Edits to a minibinder against creatininase

The target was creatininase from Alphaproteobacteria: MKGVWLEDLTSSEARGRFDRGDAVVIPVASAGSQGADLPLGAGAMIARALGQRLIERLPVVVAPIVSFGGQWIQAETFRQILCEVVDAFRAQGVTRVVLLEAGLSTERRLEGPSGVLVLRVQDVPGGLIDRLRSGSTVEHETSMVLALAPRSVRPAASAGVGDPSHATAFKGERLLAAWSDALAAMLTAEWPQLDA

The starting design was an 89-residue minibinder: MSKESKKVLKEALENFKNYKKKEILKEAKDKEEALDMIANYMEKQVFESGNEEAFDELLQVLEKVEKEMKEGDTKEKVVERFIEEAEKL

The two are predicted to dock like this:
């Protein structure tokens, strides 16, 4: 059974999925990317791709991306937004709620609501992706964007943080696949009933 | 695939065989690094054309070669397999 985007459901359809115990995944994208060649929406693009791959595999309901985290608004304000979103799901009977932090930046880790599971792409267990993690976070982000939307990568007038010169769409697809596999495994380890 | 995309890929493959293949065989440590180096060179060649169909087809070739790669394969075998699959396009 496949998952779904919350935004594609009517309220009664969403109620039905909540009542049967689907996990709710809330993607969180921080502001901006570190690569000068990347659009500011690179993190959101990656989060959407990971969400879509989870939908293909697990009975999850993926919420709209909560963006503007980090530098765009104050951290406490952003944490309170996440608290309200989680509380709204819990008020509707959802017990399996997880935040998905898709950003690769280590400058600022997401400070989620107390007692809410946070899956961070940076913390995905090594195994399948240890070889793929070599290189900079800029190389990895650029690689994934090349795989998803290659025309959105545009040469910058000046260097940004890190070196994207070794980024490839091939590496990006491998990163997306490896991360989606690991995230699905972490979800089913946490809630084995999702693995039907 | 369009005739324009096939021309882009054919030209990139000829440049690879003429100007990069030997370097990869000399410098790559193993089959995985060889495939990464192939991807890096070939994607830059095709990306400059602006041809999205050619870029997507190249990615499919690279993914097929990786998927079919066996534990005992050499970097020479992987380069050969890449050329073989790319020539089918």
């Amino acid at each position: 059974m496949k998952g779904v985007w919350l935004e594609d459901l009517t309220s009664s359809e969403a109620r039905g999925r909540f009542d049967r115990g689907d996990a709710v995944v809330i993607p969180v994208a921080s502001a901006g990317s570190q690569g000068a060649d990347l659009p500011l929406g690179a993190g959101a693009m990656i989060a959407r791709a990971l969400g879509q791959r989870l939908i293909e595999r697990l009975p999850v309901v993926v919420a709209p991306i909560v963006s503007f985290g980090g530098q765009w608004i104050q951290a406490e304000t952003f944490r309170q937004i996440l608290c309200e979103v989680v509380d709204a799901f819990r008020a509707q009977g959802v017990t399996r709620v997880v935040l998905l932090e898709a950003g690769l930046s280590t400058e600022r880790r997401l400070e989620g609501p107390s007692g809410v599971l946070v899956l961070r792409v940076q913390d995905v267990p090594g195994g399948l992706i240890d070889r793929l993690r070599s290189g900079s976070t800029v190389e990895h982000e650029t690689s994934m964007v090349l795989a998803l939307a290659p025309r959105s990568v545009r040469p910058a007038a000046s260097a940004g943080v890190g070196d994207p010169s070794h980024a490839t769409a091939f590496k990006g697809e491998r990163l997306l696949a490896a991360w989606s596999d690991a995230l699905a495994a972490m979800l089913t380890a946490e809630w084995p009933q999702l693995d039907a | 695939m369009s005739k324009e995309s096939k021309k882009v890929l054919k030209e990139a493959l000829e440049n690879f065989k003429n100007y990069k293949k030997k370097e990869i065989l000399k410098e790559a440590k193993d089959k995985e690094e060889a495939l990464d180096m192939i991807a890096n060179y070939m994607e830059k060649q095709v990306f400059e054309s602006g041809n999205e169909e050619a870029f997507d087809e190249l990615l499919q070739v690279l993914e097929k070669v990786e998927k079919e790669m066996k534990e005992g394969d050499t970097k020479e075998k992987v380069v050969e397999r890449f050329i073989e699959e790319a020539e089918k396009l």

All structures and effects on binding described here were computed, and none was tested experimentally.

Under the first edit, L62Y, predicted binding was greatly impaired. L62, on the binder's third helix, had rested against the target's F170. With tyrosine there, the candidate had no reliable placement on the target, which suggested that a large ring with a polar hydroxyl fitted poorly in this nonpolar contact.

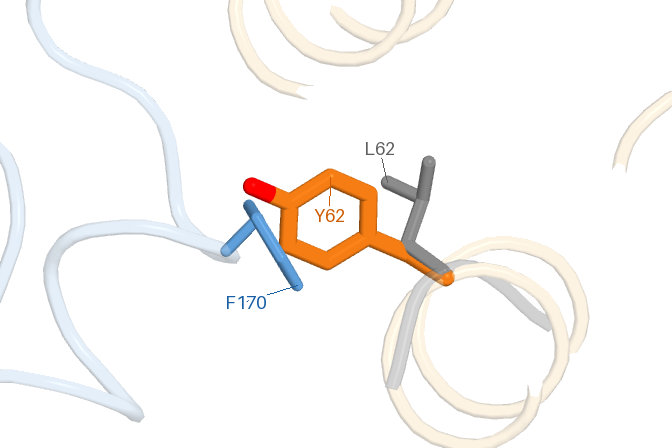
L62Y is overlaid on the earlier pose beside target F170, with the old side chain gray, the new one orange and the target blue. Dashes in these pictures mark polar contacts in a single prediction; the description keeps to bonds found in a majority of the models.

The candidate with F47I, D56H and E66H was predicted to bind far more tightly than the running best, and replaced it. On the binder's second helix, I47 touched target P150 as phenylalanine had. On the third, H66 kept the contacts with target F170 and R174 but gave up the glutamate's salt bridge to R174, while position 56 made no lasting contact before or after. These contacts did not explain the gain, and no single edit could be credited.

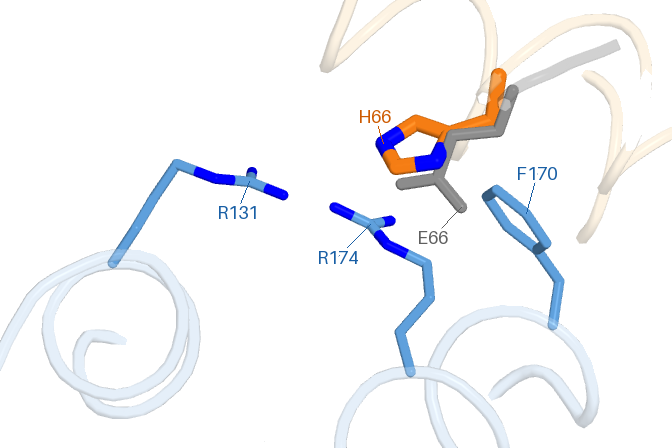
E66H is shown with target R131, F170 and R174.

The G50W candidate seemed, in the prediction, to bind much less strongly than the running best. G50 sat in a binder loop and only grazed target R151, and with tryptophan no dependable complex emerged. The loop may have needed glycine's backbone freedom or lacked room for so large a ring.

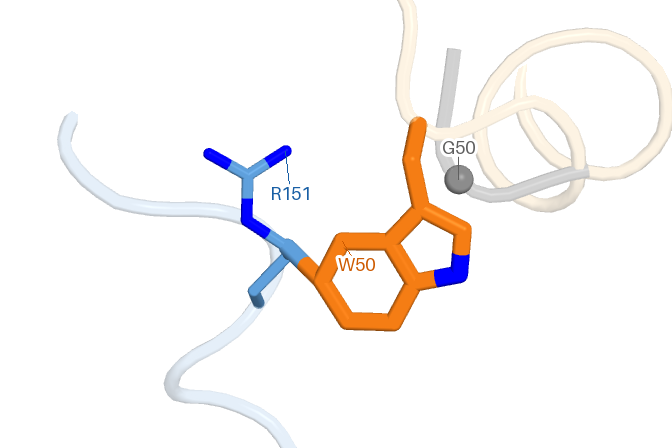
G50W is shown with target R151.

When K44I, L59M and L62F were introduced into the running best, predicted binding was weakened. The binder also sat differently on the target. Its position 44 exchanged a hydrogen bond to the backbone of target S165, which an isoleucine side chain cannot make, for contact with target L128. Binder M59 touched target F170 and K171, where leucine had touched A169 and F170, and binder F62 stayed against F170. The lost bond or the repacking could have caused the shift, and the edits were dropped.

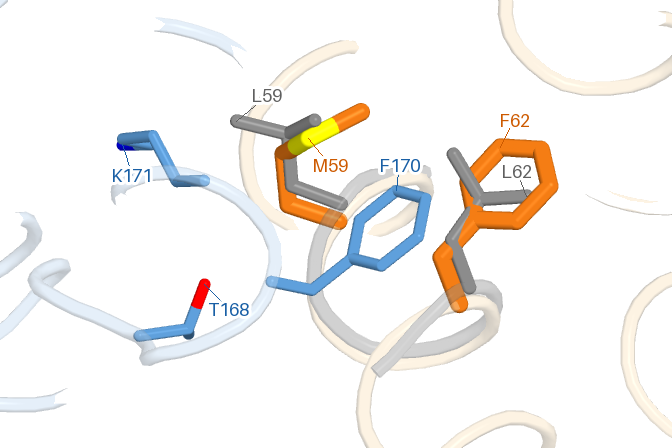
L59M and L62F are shown with target T168, F170 and K171, with the old binder overlaid on the new pose.

Swapping in I47F left modelled binding about equal to that of the running best. The restored phenylalanine reached target L146 as well as P150, and binder E63 came into contact with target E173. The added contact brought no clear benefit, so I47 stayed.

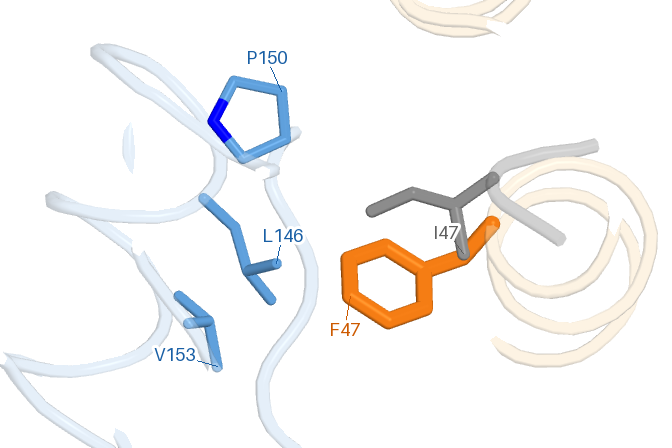
I47F is shown with target L146, P150 and V153.

Introduced together, E43S, F55I and L59S severely impaired predicted binding. E43, on the binder's second helix, had lain against target T168 and A169 and hydrogen-bonded to the backbone of A169 and F170. From the third helix, binder F55 had covered target P150 and A169, and binder L59 had covered A169 and F170. The candidate found no convincing pose, plausibly because the smaller side chains gave up polar anchoring and nonpolar packing at once.

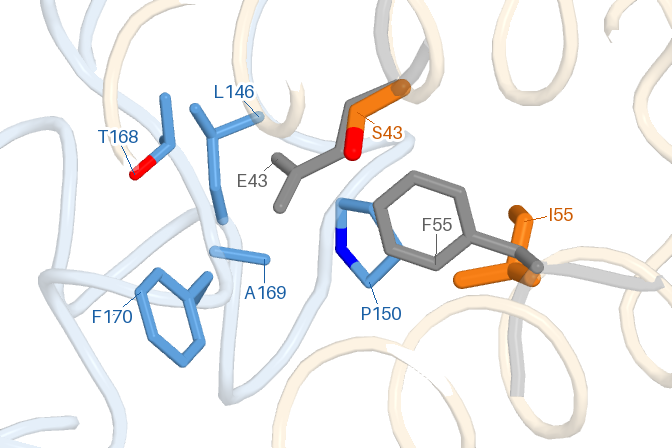
E43S and F55I are overlaid on the earlier pose with target L146, P150, T168, A169 and F170.

Predicted binding under E43N and F55H was greatly impaired. No trustworthy placement remained from which to read new contacts. Asparagine is shorter than glutamate and uncharged, so it may have missed the backbone of target A169 and F170, while histidine offered a more polar ring to target P150 and A169. Either edit could have been responsible.

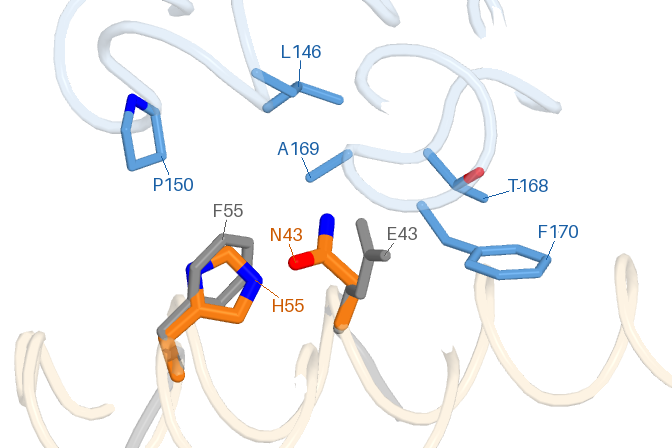
E43N and F55H are overlaid on the earlier pose with target L146, P150, T168, A169 and F170.

The candidate with D36T, I47F and H66Q was computed to bind far more loosely than the running best. It could not be placed with confidence. In the running best, D36 on the second helix formed a salt bridge with target R174, and binder H66 lay against target F170 and R174. Since I47F alone had been neutral, the loss probably involved the removal of that acid, the histidine ring or both.

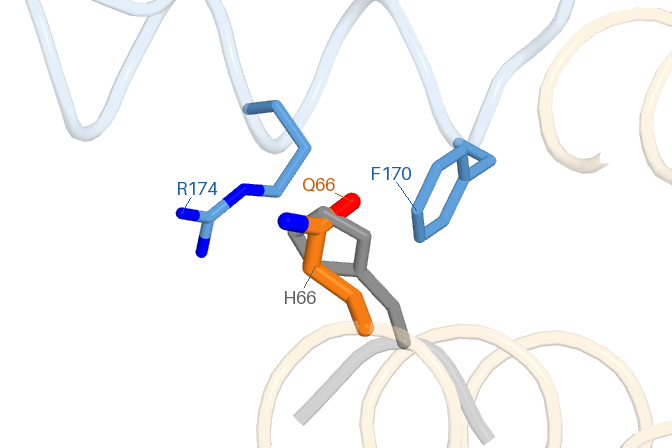
H66Q is shown with target F170 and R174.

With K22D and I47F, the modelled binder appeared to bind more strongly than the running best, and both edits were carried forward. Binder F47 again added target L146 to its contact with P150, but that edit alone had made little difference. This pointed to K22D, by itself or together with F47. Position 22, on the binder's first helix, had no stable target contact in either form, so the contacts left its role unexplained.

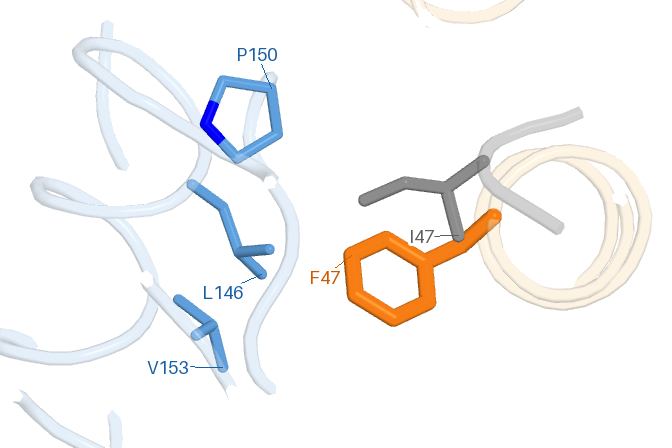
I47F is shown with target L146, P150 and V153.

When A39L, L59F and H66P entered the running best, predicted binding was sharply weakened. All three binder positions had touched target F170, with A39 on the second helix also meeting target T168, and L59 meeting target A169. The candidate had no well-defined pose. Larger side chains may have crowded F170, and proline, which lacks a backbone amide hydrogen, may have disturbed the third helix.

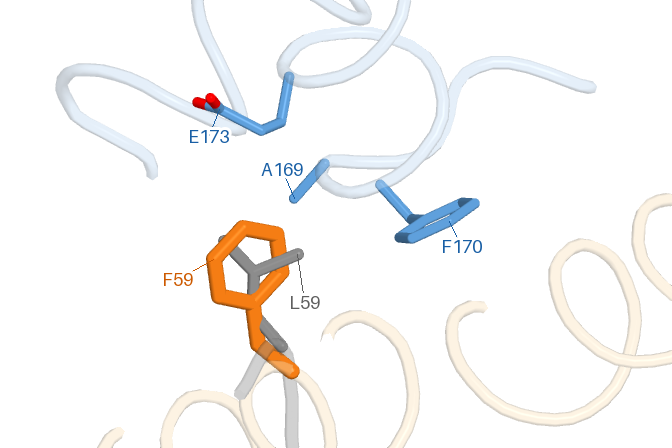
L59F is shown with target A169, F170 and E173.

Swapping in A39L, E43A and E63K gave a much weaker predicted binder. Lysine might have relieved the repulsion between binder E63 and target E173, but there was no credible complex to show it. Alanine at binder position 43 could not keep the side-chain hydrogen bonds to the target backbone, and leucine at 39 may again have been too bulky beside target T168 and F170.

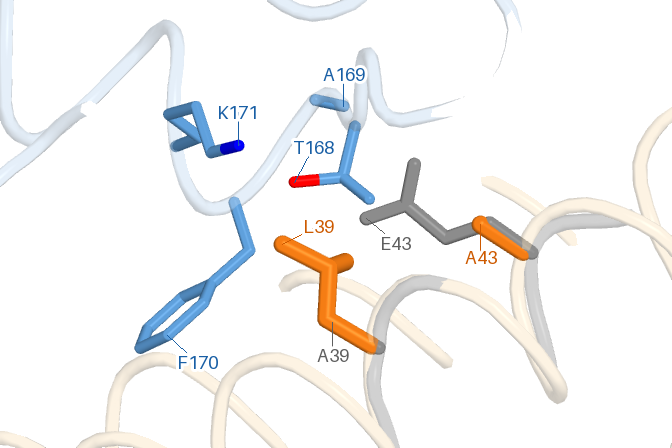
A39L and E43A are overlaid on the earlier pose with target T168, A169, F170 and K171.

Introduced alone, E63L improved predicted binding, and this candidate became the running best. E63, on the binder's third helix, had held a negative charge near target E173. Leucine instead packed against both E173 and F170 of the target. The gain likely came from removing the repulsion, adding nonpolar surface beside the aromatic ring, or both.

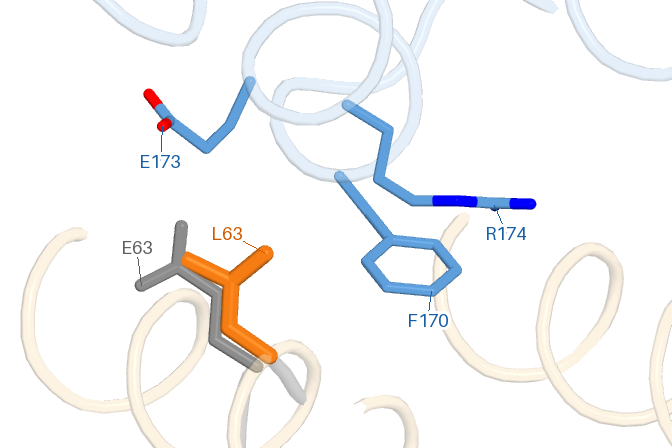
E63L is shown with target F170, E173 and R174.

Under F47V and E52Y, predicted binding was preserved, and the running best stayed. Binder F47 had touched target L146, P150 and V153, whereas the shorter valine made no persistent contact. On the binder's third helix, Y52 kept the glutamate's contacts with target P150 and R151 but lost the salt bridge to R151. Either the lost interactions mattered little or the tyrosine ring made up for them.

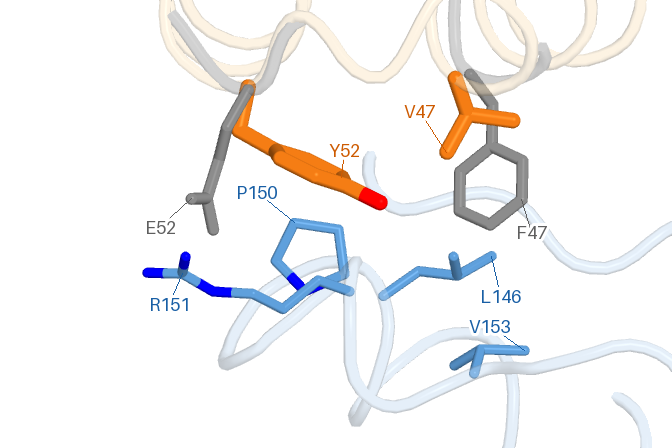
E52Y and F47V are shown with target L146, P150, R151 and V153.

The L35Q candidate was predicted to be on par with the running best and was not kept. Glutamine, on the binder's second helix, touched target F170 as leucine had, suggesting that this contact could tolerate a polar side chain of similar size.

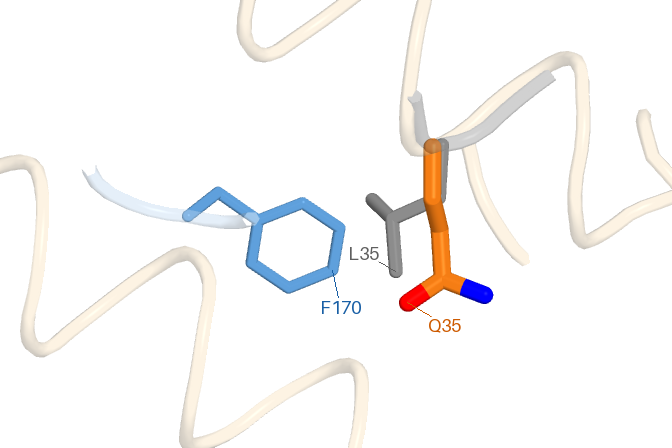
L35Q is shown with target F170.

The candidate with D36L, F47M and L63F seemed, as modelled, to bind far less strongly than the running best. Binder position 36 traded its salt bridge with target R174 for contact with target F170. Binder M47 kept target P150 but lost L146 and V153, and binder F63 touched target F170 and E173 as leucine had. The salt bridge was a plausible cause, since the candidate containing D36T had also fared badly, but neither edit at 36 was tried alone.

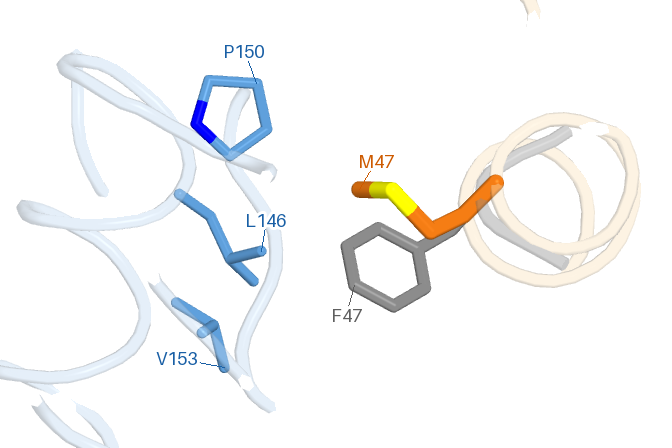
F47M is shown with target L146, P150 and V153.

The best design overall carried K22D, D56H, E63L and E66H, with F47 restored. It had a confidently modelled interface and was predicted to bind far better than the start.

Its sequence was: MSKESKKVLKEALENFKNYKKDEILKEAKDKEEALDMIANYMEKQVFESGNEEAFHELLQVLLKVHKEMKEGDTKEKVVERFIEEAEKL

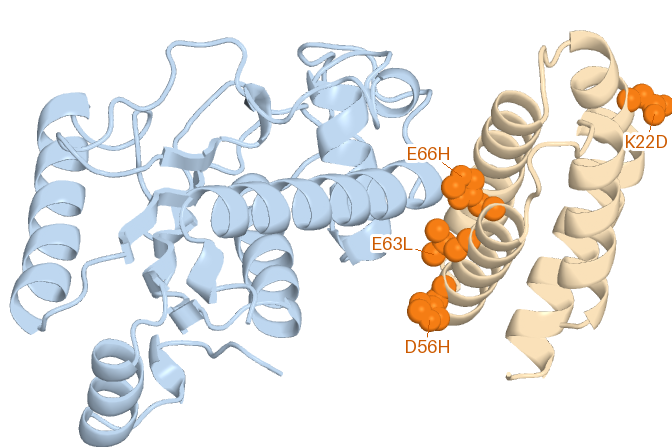
The final complex is shown with the target pale blue, the binder pale orange and the side chains that differ from the start as orange spheres.

The predictions favored a binder that surrounded target F170 with a small A39, leucines at 59, 62 and 63, histidine at 66, and leucine or glutamine at 35. Binder F55 and F47 covered the neighboring patch around target L146 and P150, although V47 was tolerated alongside Y52. The favored polar contacts ran from binder E43 to the backbone of target A169 and F170, from binder N40 and K44 to the backbone of target S165, and from binder D36 to target R174. Away from the interface, aspartate at binder position 22 was favored for unclear reasons.

Single edits argued against tryptophan at binder position 50, tyrosine at 62, and glutamate at 63 next to target E173. On the less certain evidence of combined edits, the predictions also disfavored removing the acid at 36, enlarging 39, shortening 43, replacing F55 or L59, and putting proline at 66.